Researcher: The target is a bacterial DUF4926 domain-containing protein: MFKELDIAVLRRDVPEHDLKSGDIGAIVHCYDVGEMYEVEFVDAGGKTVALLTLGAADIRAMDGSEILHVRGLEKAAA

The starting antibody Fv, numbered sequentially along each of its heavy (HC) and light (LC) chains, is: VH: QVQLVQSGAEVKKPGSSVKVSCKASGYNLSRYELHWVRQAPGQGLEWIGYIIQSRGKIEYNQNFKDKATITADESTNTAYMELSSLRSEDTAFYFCARYPPIESYWGQGTTVTVSS VL: DIQLTQSPSSLSASVGDRVTMSCKSSQSLLDTTFDRNYFAWYQQKPGKAPKLLIYWAKNLASGVPSRFSGSGSGTDFTLTISSLQPEDIATYYCHQSYSGWTFGGGTKLEIK

Backbone model:
């Protein structure tokens, strides 16, 4: 399914990390078990917003006919 | 293959300090939480804290905030835990471990003995 | 701080017995976003590092015999060994990773 360095699109909101469905991340590790992945979400400045363990049900591939869009982050406790 | 290899046993006097290393191979240590746990002889497991270097985050068990210092060196893929002002009750096995647990990896443990 | 209360503290059983042990958390370990309990069971033999048996309350870790199973959610969790084997002599620890880490006090399992 996904390989390291693939782009993954989040399928659901993750409010505790100020992430929403449609946010993109990068696959940084593929686990041997259960089609599980470590996915890094970064802001435009390169700061890691979250590093999450996600399954195939939580992410999808980017469609080639999708337009990338920016979303502002809400300020969370530092 | 992922492996965590810790430095060798230490014998220390009270009041001194010790620095235990945990070298990772087979993955980038900076991308994952790296935890430290101790176990006094015949006792249970006690969490010390963790580092996740890529996020610039270190968190300690409140009981260890003034005792332990956790660091990491990305260039050598090695984490460190330093204990200061050693006391006899710091005599224990010290383990490093990677989180999340899906692929569970623990170091082999480092014995630290504090005796006068 | 999240407390884990593990029971019993020690347990003696015969080869082939069904063995259960429990762990209770002072607060819920369930992440409702991912439907995931940040709870695990570890086995530890003397002189060795802990070995993961069950992750996220119910998932069998790679290479762990199928006689081990985990159940529960929220605050109450159980480890079951369906047919005890001689090599299962160990101390078993429950573990939470919802906020920091906490280990239970352990259940020492012995063979009669």
């Amino acid at each position: 399914m996904f390989k390291e360095l693939d782009i993954a699109v989040l399928r659901r909101d993750v409010p505790e990390h100020d992430l929403k469905s449609g946010d993109i991340g990068a696959i940084v590790h593929c686990y041997d078990v259960g089609e599980m992945y470590e996915v890094e979400f970064v802001d435009a400045g390169g700061k890691t917003v979250a590093l999450l363990t996600l399954g195939a049900a939580d992410i999808r591939a980017m469609d080639g006919s999708e337009i990338l869009h920016v979303r502002g982050l809400e300020k969370a406790a530092a | 293959q992922v492996q965590l290899v810790q430095s060798g046993a230490e014998v220390k006097k009270p009041g001194s300090s010790v620095k235990v290393s945990c070298k990772a191979s087979g993955y980038n240590l900076s991308r994952y939480e790296l935890h430290w746990v101790r176990q006094a002889p015949g006792q249970g497991l006690e969490w010390i804290g963790y580092i996740i270097q890529s996020r610039g985050k270190i968190e300690y068990n409140q009981n260890f905030k003034d005792k332990a210092t956790i660091t990491a060196d990305e260039s050598t893929n090695t984490a460190y835990m330093e204990l200061s002002s050693l006391r006899s009750e710091d005599t224990a096995f010290y383990f490093c471990a990677r989180y999340p647990p899906i692929e569970s990896y623990w170091g082999q443990g480092t014995t630290v003995t504090v005796s006068s | 701080d999240i407390q884990l209360t593990q029971s019993p503290s020690s347990l003696s059983a015969s080869v082939g017995d069904r063995v259960t042990m429990s762990c209770k958390s002072s607060q819920s370990l369930l992440d409702t976003t991912f439907d995931r309990n940040y709870f695990a069971w570890y086995q530890q033999k003397p002189g060795k590092a802990p070995k993961l048996l069950i992750y996220w309350a119910k998932n069998l870790a790679s290479g762990v015999p199928s006689r081990f199973s985990g159940s529960g959610s929220g605050t109450d969790f159980t480890l079951t060994i369906s047919s005890l084997q001689p090599e299962d002599i160990a101390t078993y620890y429950c573990h939470q990773s919802y906020s920091g880490w906490t280990f239970g006090g352990g259940t020492k399992l012995e063979i009669k």

Modeller: Every structure and binding outcome here is a prediction from a modelled interface, not a measurement.

Researcher: The first trial is HC P100T, in CDR-H3, where proline only grazes target Y31, E38 and T53. What happens?

Modeller: Computed binding goes up, and this becomes the template, the running best. Threonine packs against target Y31 and hydrogen-bonds to it. That probably outweighs losses elsewhere, including HC R31's salt bridge to target E40.

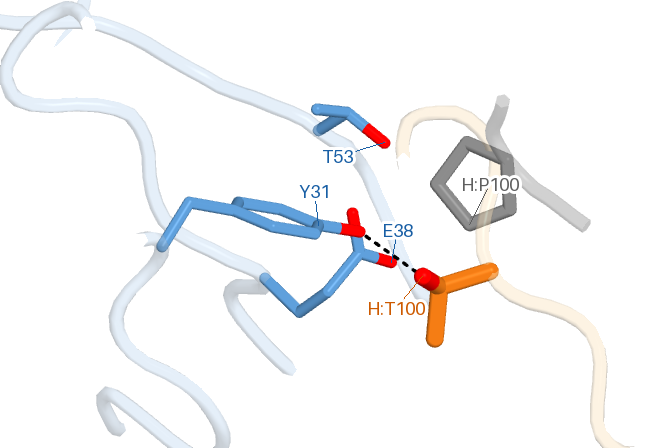
HC P100T with target Y31, E38 and T53, showing the old side chain gray, the new one orange and the target blue. Dashes in these pictures mark polar contacts in a single prediction; the text follows the consensus of the predictions, so the two can differ.

Researcher: Nearby, HC I102 rests against target Y31, M36 and T53. What about I102V?

Modeller: It underperforms badly in silico, so isoleucine stays. No reliable pose emerges, though valine, one carbon smaller, may underfill this largely hydrophobic patch.

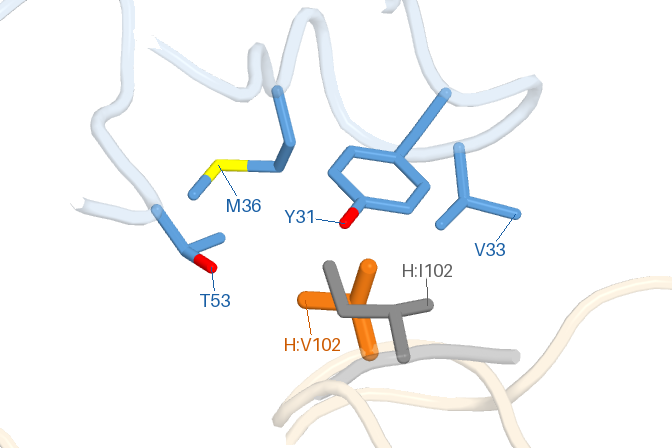
HC I102V with target Y31, V33, M36 and T53.

Researcher: And HC S54A, at a CDR-H2 serine with no lasting target contact?

Modeller: Computed binding is essentially unchanged, and the template stands. Alanine makes no stable contact either, suggesting the hydroxyl matters little.

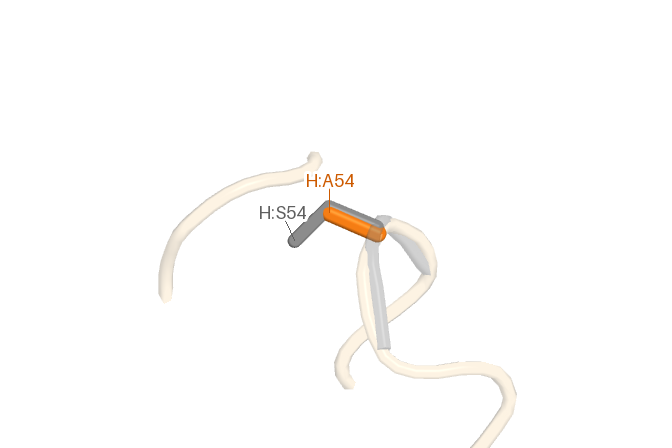
HC S54A, with no target residue close enough to show.

Researcher: HC I52, in the same loop, also lacks a persistent contact. How does I52T fare?

Modeller: It is superior by the score and joins the template. Threonine gains no target partner, so the contacts leave this unexplained.

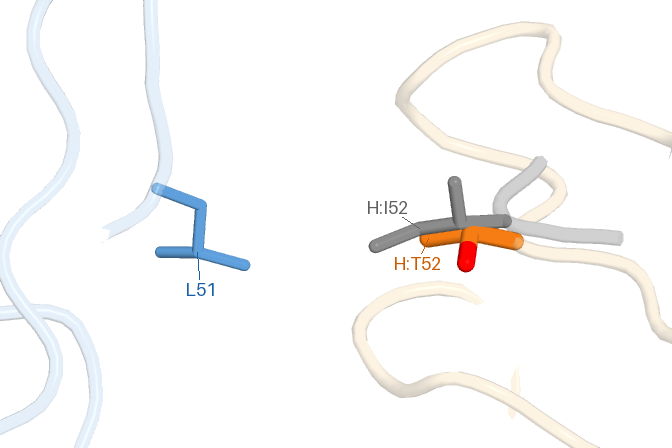
HC I52T with target L51.

Researcher: Next come HC R98P, HC I102L and LC F34I together. HC R98 brushes target H29, HC I102 meets target Y31 and M36, and LC F34, in CDR-L1, covers target V14, L54 and D58.

Modeller: The set is predicted to impair binding and is dropped. The pose shifts: leucine adds target V33, but proline holds no contact and LC I34 merely skims target R12. Lost aromatic packing may contribute, though no substitution is isolated.

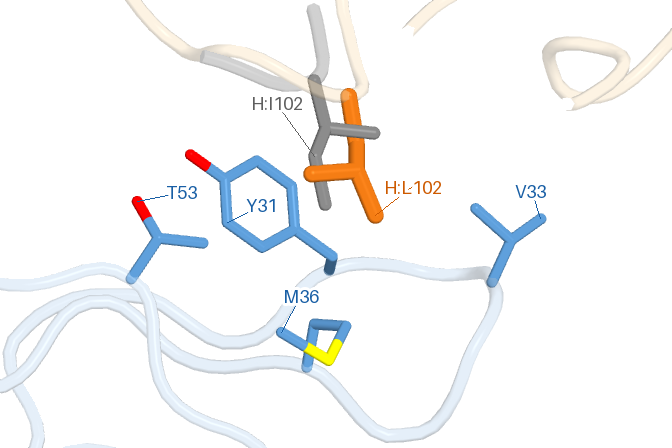
HC I102L with target Y31, V33, M36 and T53.

Researcher: What of HC R55L, replacing a CDR-H2 arginine that forms a salt bridge with target E40?

Modeller: Computed binding goes down, so the template keeps arginine. Leucine lies against target T48 and L51, and HC R31 takes over the bridge, but HC Y32 loses its packing and hydrogen bond with target H29. That trade seems unfavorable in this template.

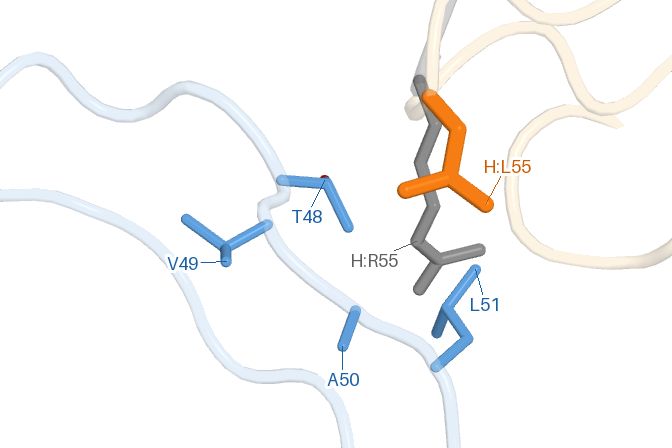
HC R55L with target T48, V49, A50 and L51, the old binder overlaid on the new pose.

Researcher: Suppose HC S30K, Y32F, S54A and R55L come together. Neither serine engages the target, the CDR-H1 tyrosine hydrogen-bonds to target H29, and the arginine pairs with target E40.

Modeller: This combination outperforms the template in silico and replaces it. HC F32 packs against target H29, HC L55 spans target T48, A50 and L51, and HC R31 reaches target V28 and bridges to E40. The alanine makes only glancing contact, the lysine nothing stable. Leucine's value apparently depends on its neighbors, perhaps because packing against target H29 survives here, but no single substitution can take the credit.

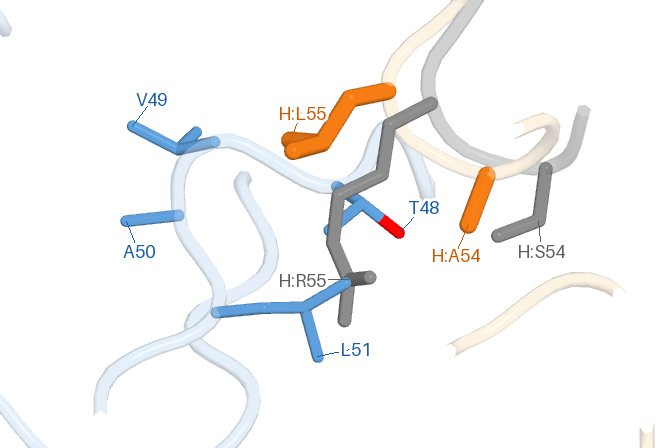
HC R55L and S54A with target T48, V49, A50 and L51, the old binder overlaid on the new pose.

Researcher: How about HC K57E with I102V? The CDR-H2 lysine has no regular target partner, while the isoleucine touches target Y31, M36 and T53.

Modeller: The pair is predicted to destabilize the complex and is set aside. Glutamate finds no partner and valine retains only target Y31. Reduced packing is the likely cost, even though LC Y55 picks up target V33.

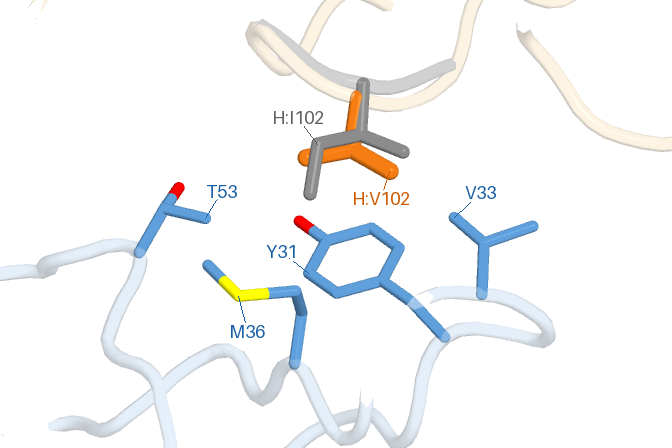
HC I102V with target Y31, V33, M36 and T53.

Researcher: And HC I102F alone, putting a ring against those same three target residues?

Modeller: It is inferior by the score, and isoleucine remains. Phenylalanine keeps those contacts and adds target V33, but HC T100 loses its hydrogen bond to target Y31. The extra bulk may disturb the loop's fit.

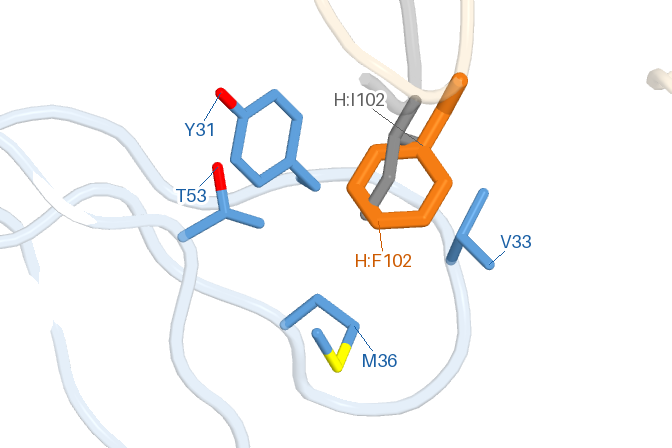
HC I102F with target Y31, V33, M36 and T53.

Researcher: Another trial combines HC I102V, on that patch, with HC E103K and LC T33L. The glutamate hydrogen-bonds to target H29 and lies against Y31, near the like-charged target D32. The threonine hydrogen-bonds to target E16 and, through its backbone, target R12.

Modeller: Computed binding falls sharply, and none is kept. There is no trustworthy pose to interpret. Lysine might be expected to suit target D32, but disrupted hydrogen bonds or the smaller valine could outweigh that.

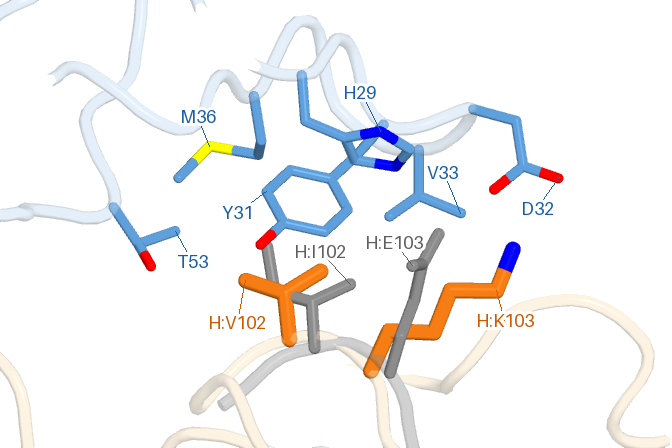
HC I102V and E103K with target H29, Y31, D32, V33, M36 and T53.

Researcher: What do HC L29F and Q53L do, at CDR-H1 and CDR-H2 positions without sustained target contact?

Modeller: They are predicted to stabilize the complex, and both carry forward. Neither new residue engages the target, so direct contacts offer no explanation.

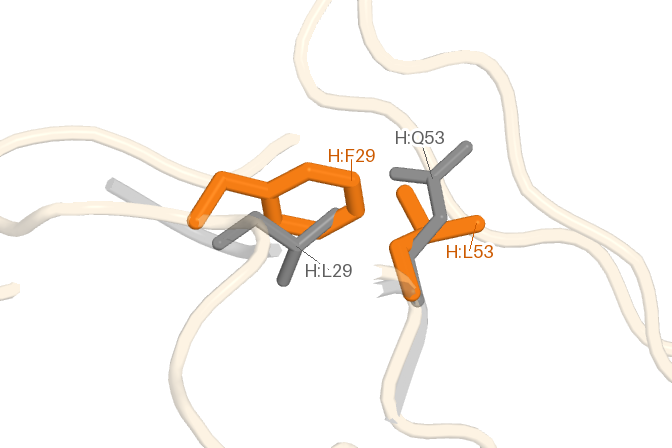
HC L29F and Q53L, with no target residue close enough to show.

Researcher: Now HC I102V comes with S104D, both in CDR-H3. The isoleucine still meets target Y31, M36 and T53, and the serine has no firm contact.

Modeller: This underperforms in silico, leaving the template unchanged. Aspartate adds no contact and valine holds only target Y31. LC F34 gains target R12, apparently too little to compensate.

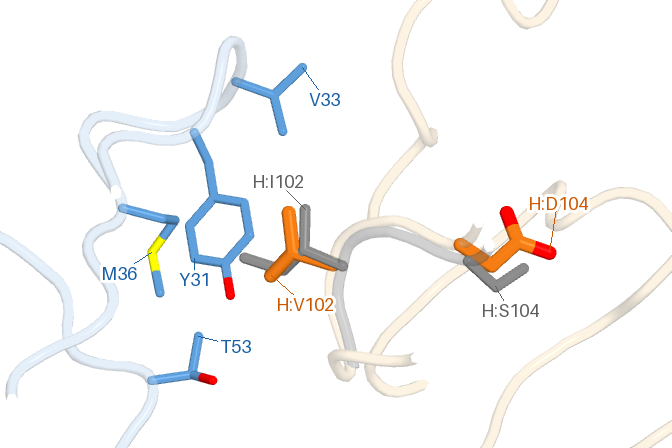
HC I102V and S104D with target Y31, V33, M36 and T53.

Researcher: What if HC I102V, on the same patch, accompanies HC R98S and LC R36T? HC R98 grazes target H29. LC R36, in CDR-L1, hydrogen-bonds to the backbone of target T53 and forms a salt bridge with target D58.

Modeller: The result is far inferior by the score and is discarded. Serine and threonine hold no target contact, valine keeps only target Y31, and HC E103 stops packing against target H29. Threonine lacks arginine's reach and charge, which plausibly adds to the cost of valine.

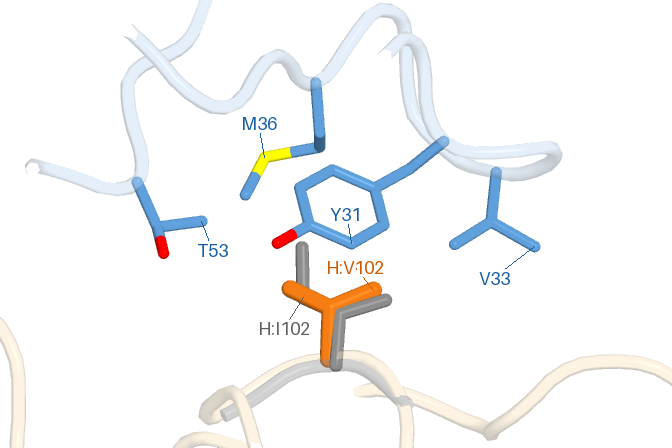
HC I102V with target Y31, V33, M36 and T53.

Researcher: Consider HC R31W, L55M, T100V and E103T. The arginine touches target V28 and bridges to E40, and the leucine covers target T48, A50 and L51. The threonine and glutamate hydrogen-bond to target Y31 and H29, respectively.

Modeller: Together they are predicted to impair binding severely, so the template holds. Tryptophan and valine preserve packing and methionine adds target V49, but HC T103 disengages. The salt bridge and both hydrogen bonds disappear, suggesting that packing cannot replace these polar partnerships.

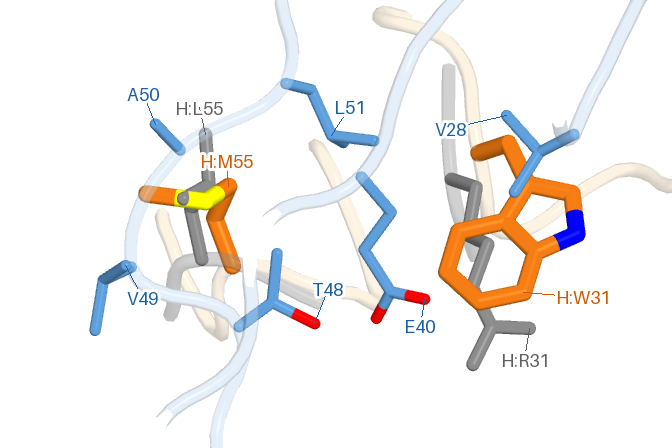
HC L55M and R31W with target V28, E40, T48, V49, A50 and L51.

Researcher: And HC N28S, G56D and Y99W, one in each heavy-chain CDR, none in consistent contact with the target?

Modeller: Computed binding rises, and all three enter the template. The new residues make no lasting target contacts either, so the cause is unclear.

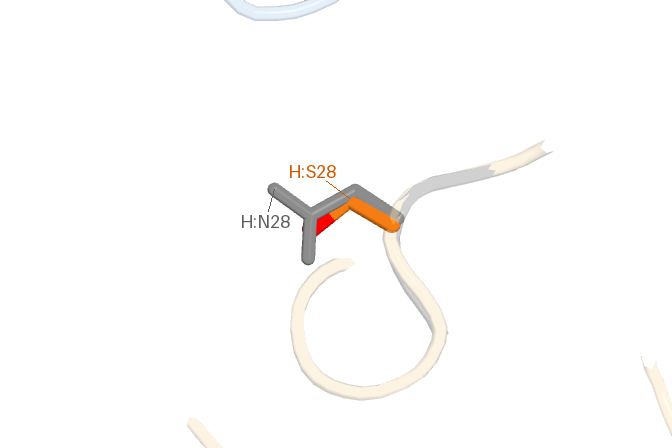
HC N28S, with no target residue close enough to show.

Researcher: Which design is best overall?

Modeller: The one carrying HC N28S, L29F, S30K, Y32F, I52T, Q53L, S54A, R55L, G56D, Y99W and P100T, with LC unchanged. It far outperforms the start in silico, with a confidently predicted interface: VH: QVQLVQSGAEVKKPGSSVKVSCKASGYSFKRFELHWVRQAPGQGLEWIGYITLALDKIEYNQNFKDKATITADESTNTAYMELSSLRSEDTAFYFCARWTPIESYWGQGTTVTVSS VL: DIQLTQSPSSLSASVGDRVTMSCKSSQSLLDTTFDRNYFAWYQQKPGKAPKLLIYWAKNLASGVPSRFSGSGSGTDFTLTISSLQPEDIATYYCHQSYSGWTFGGGTKLEIK

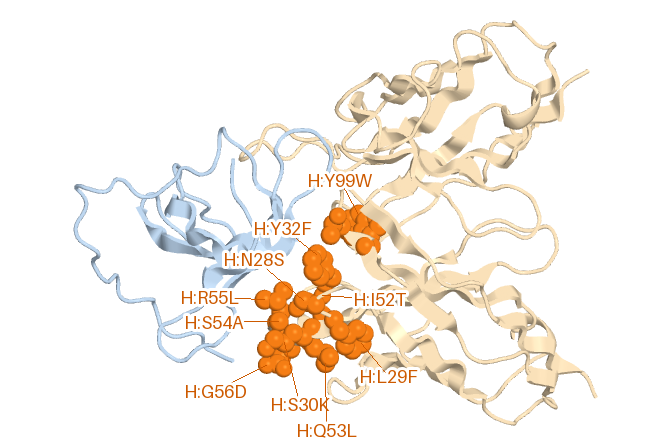
The final complex, with the target pale blue, the binder pale orange and side chains that differ from the start as orange spheres.

Researcher: What does this target want from a binder?

Modeller: The predictions favor closely fitted packing alongside specific polar partners. In CDR-H3, that means a small hydrogen-bonding threonine at HC 100 for target Y31, isoleucine at HC 102 for target Y31, M36 and T53, and glutamate at HC 103 for target H29.

With support mainly from combined substitutions, they also favor arginine at HC 31 for target E40 and at LC 36 for target D58 and the T53 backbone. Aromatic rings suit HC 32, against target H29 and E38, and LC 34, against target V14 and L54. LC W56, never varied, covers target M36 and T53. Leucine at HC 55 fits target T48, A50 and L51, but is favored only with its accompanying substitutions.

They argue against shrinking or enlarging HC I102, and against giving up salt bridges and hydrogen bonds for hydrophobic contact alone. Loop positions outside direct contact can also improve computed binding, for reasons the contacts do not reveal.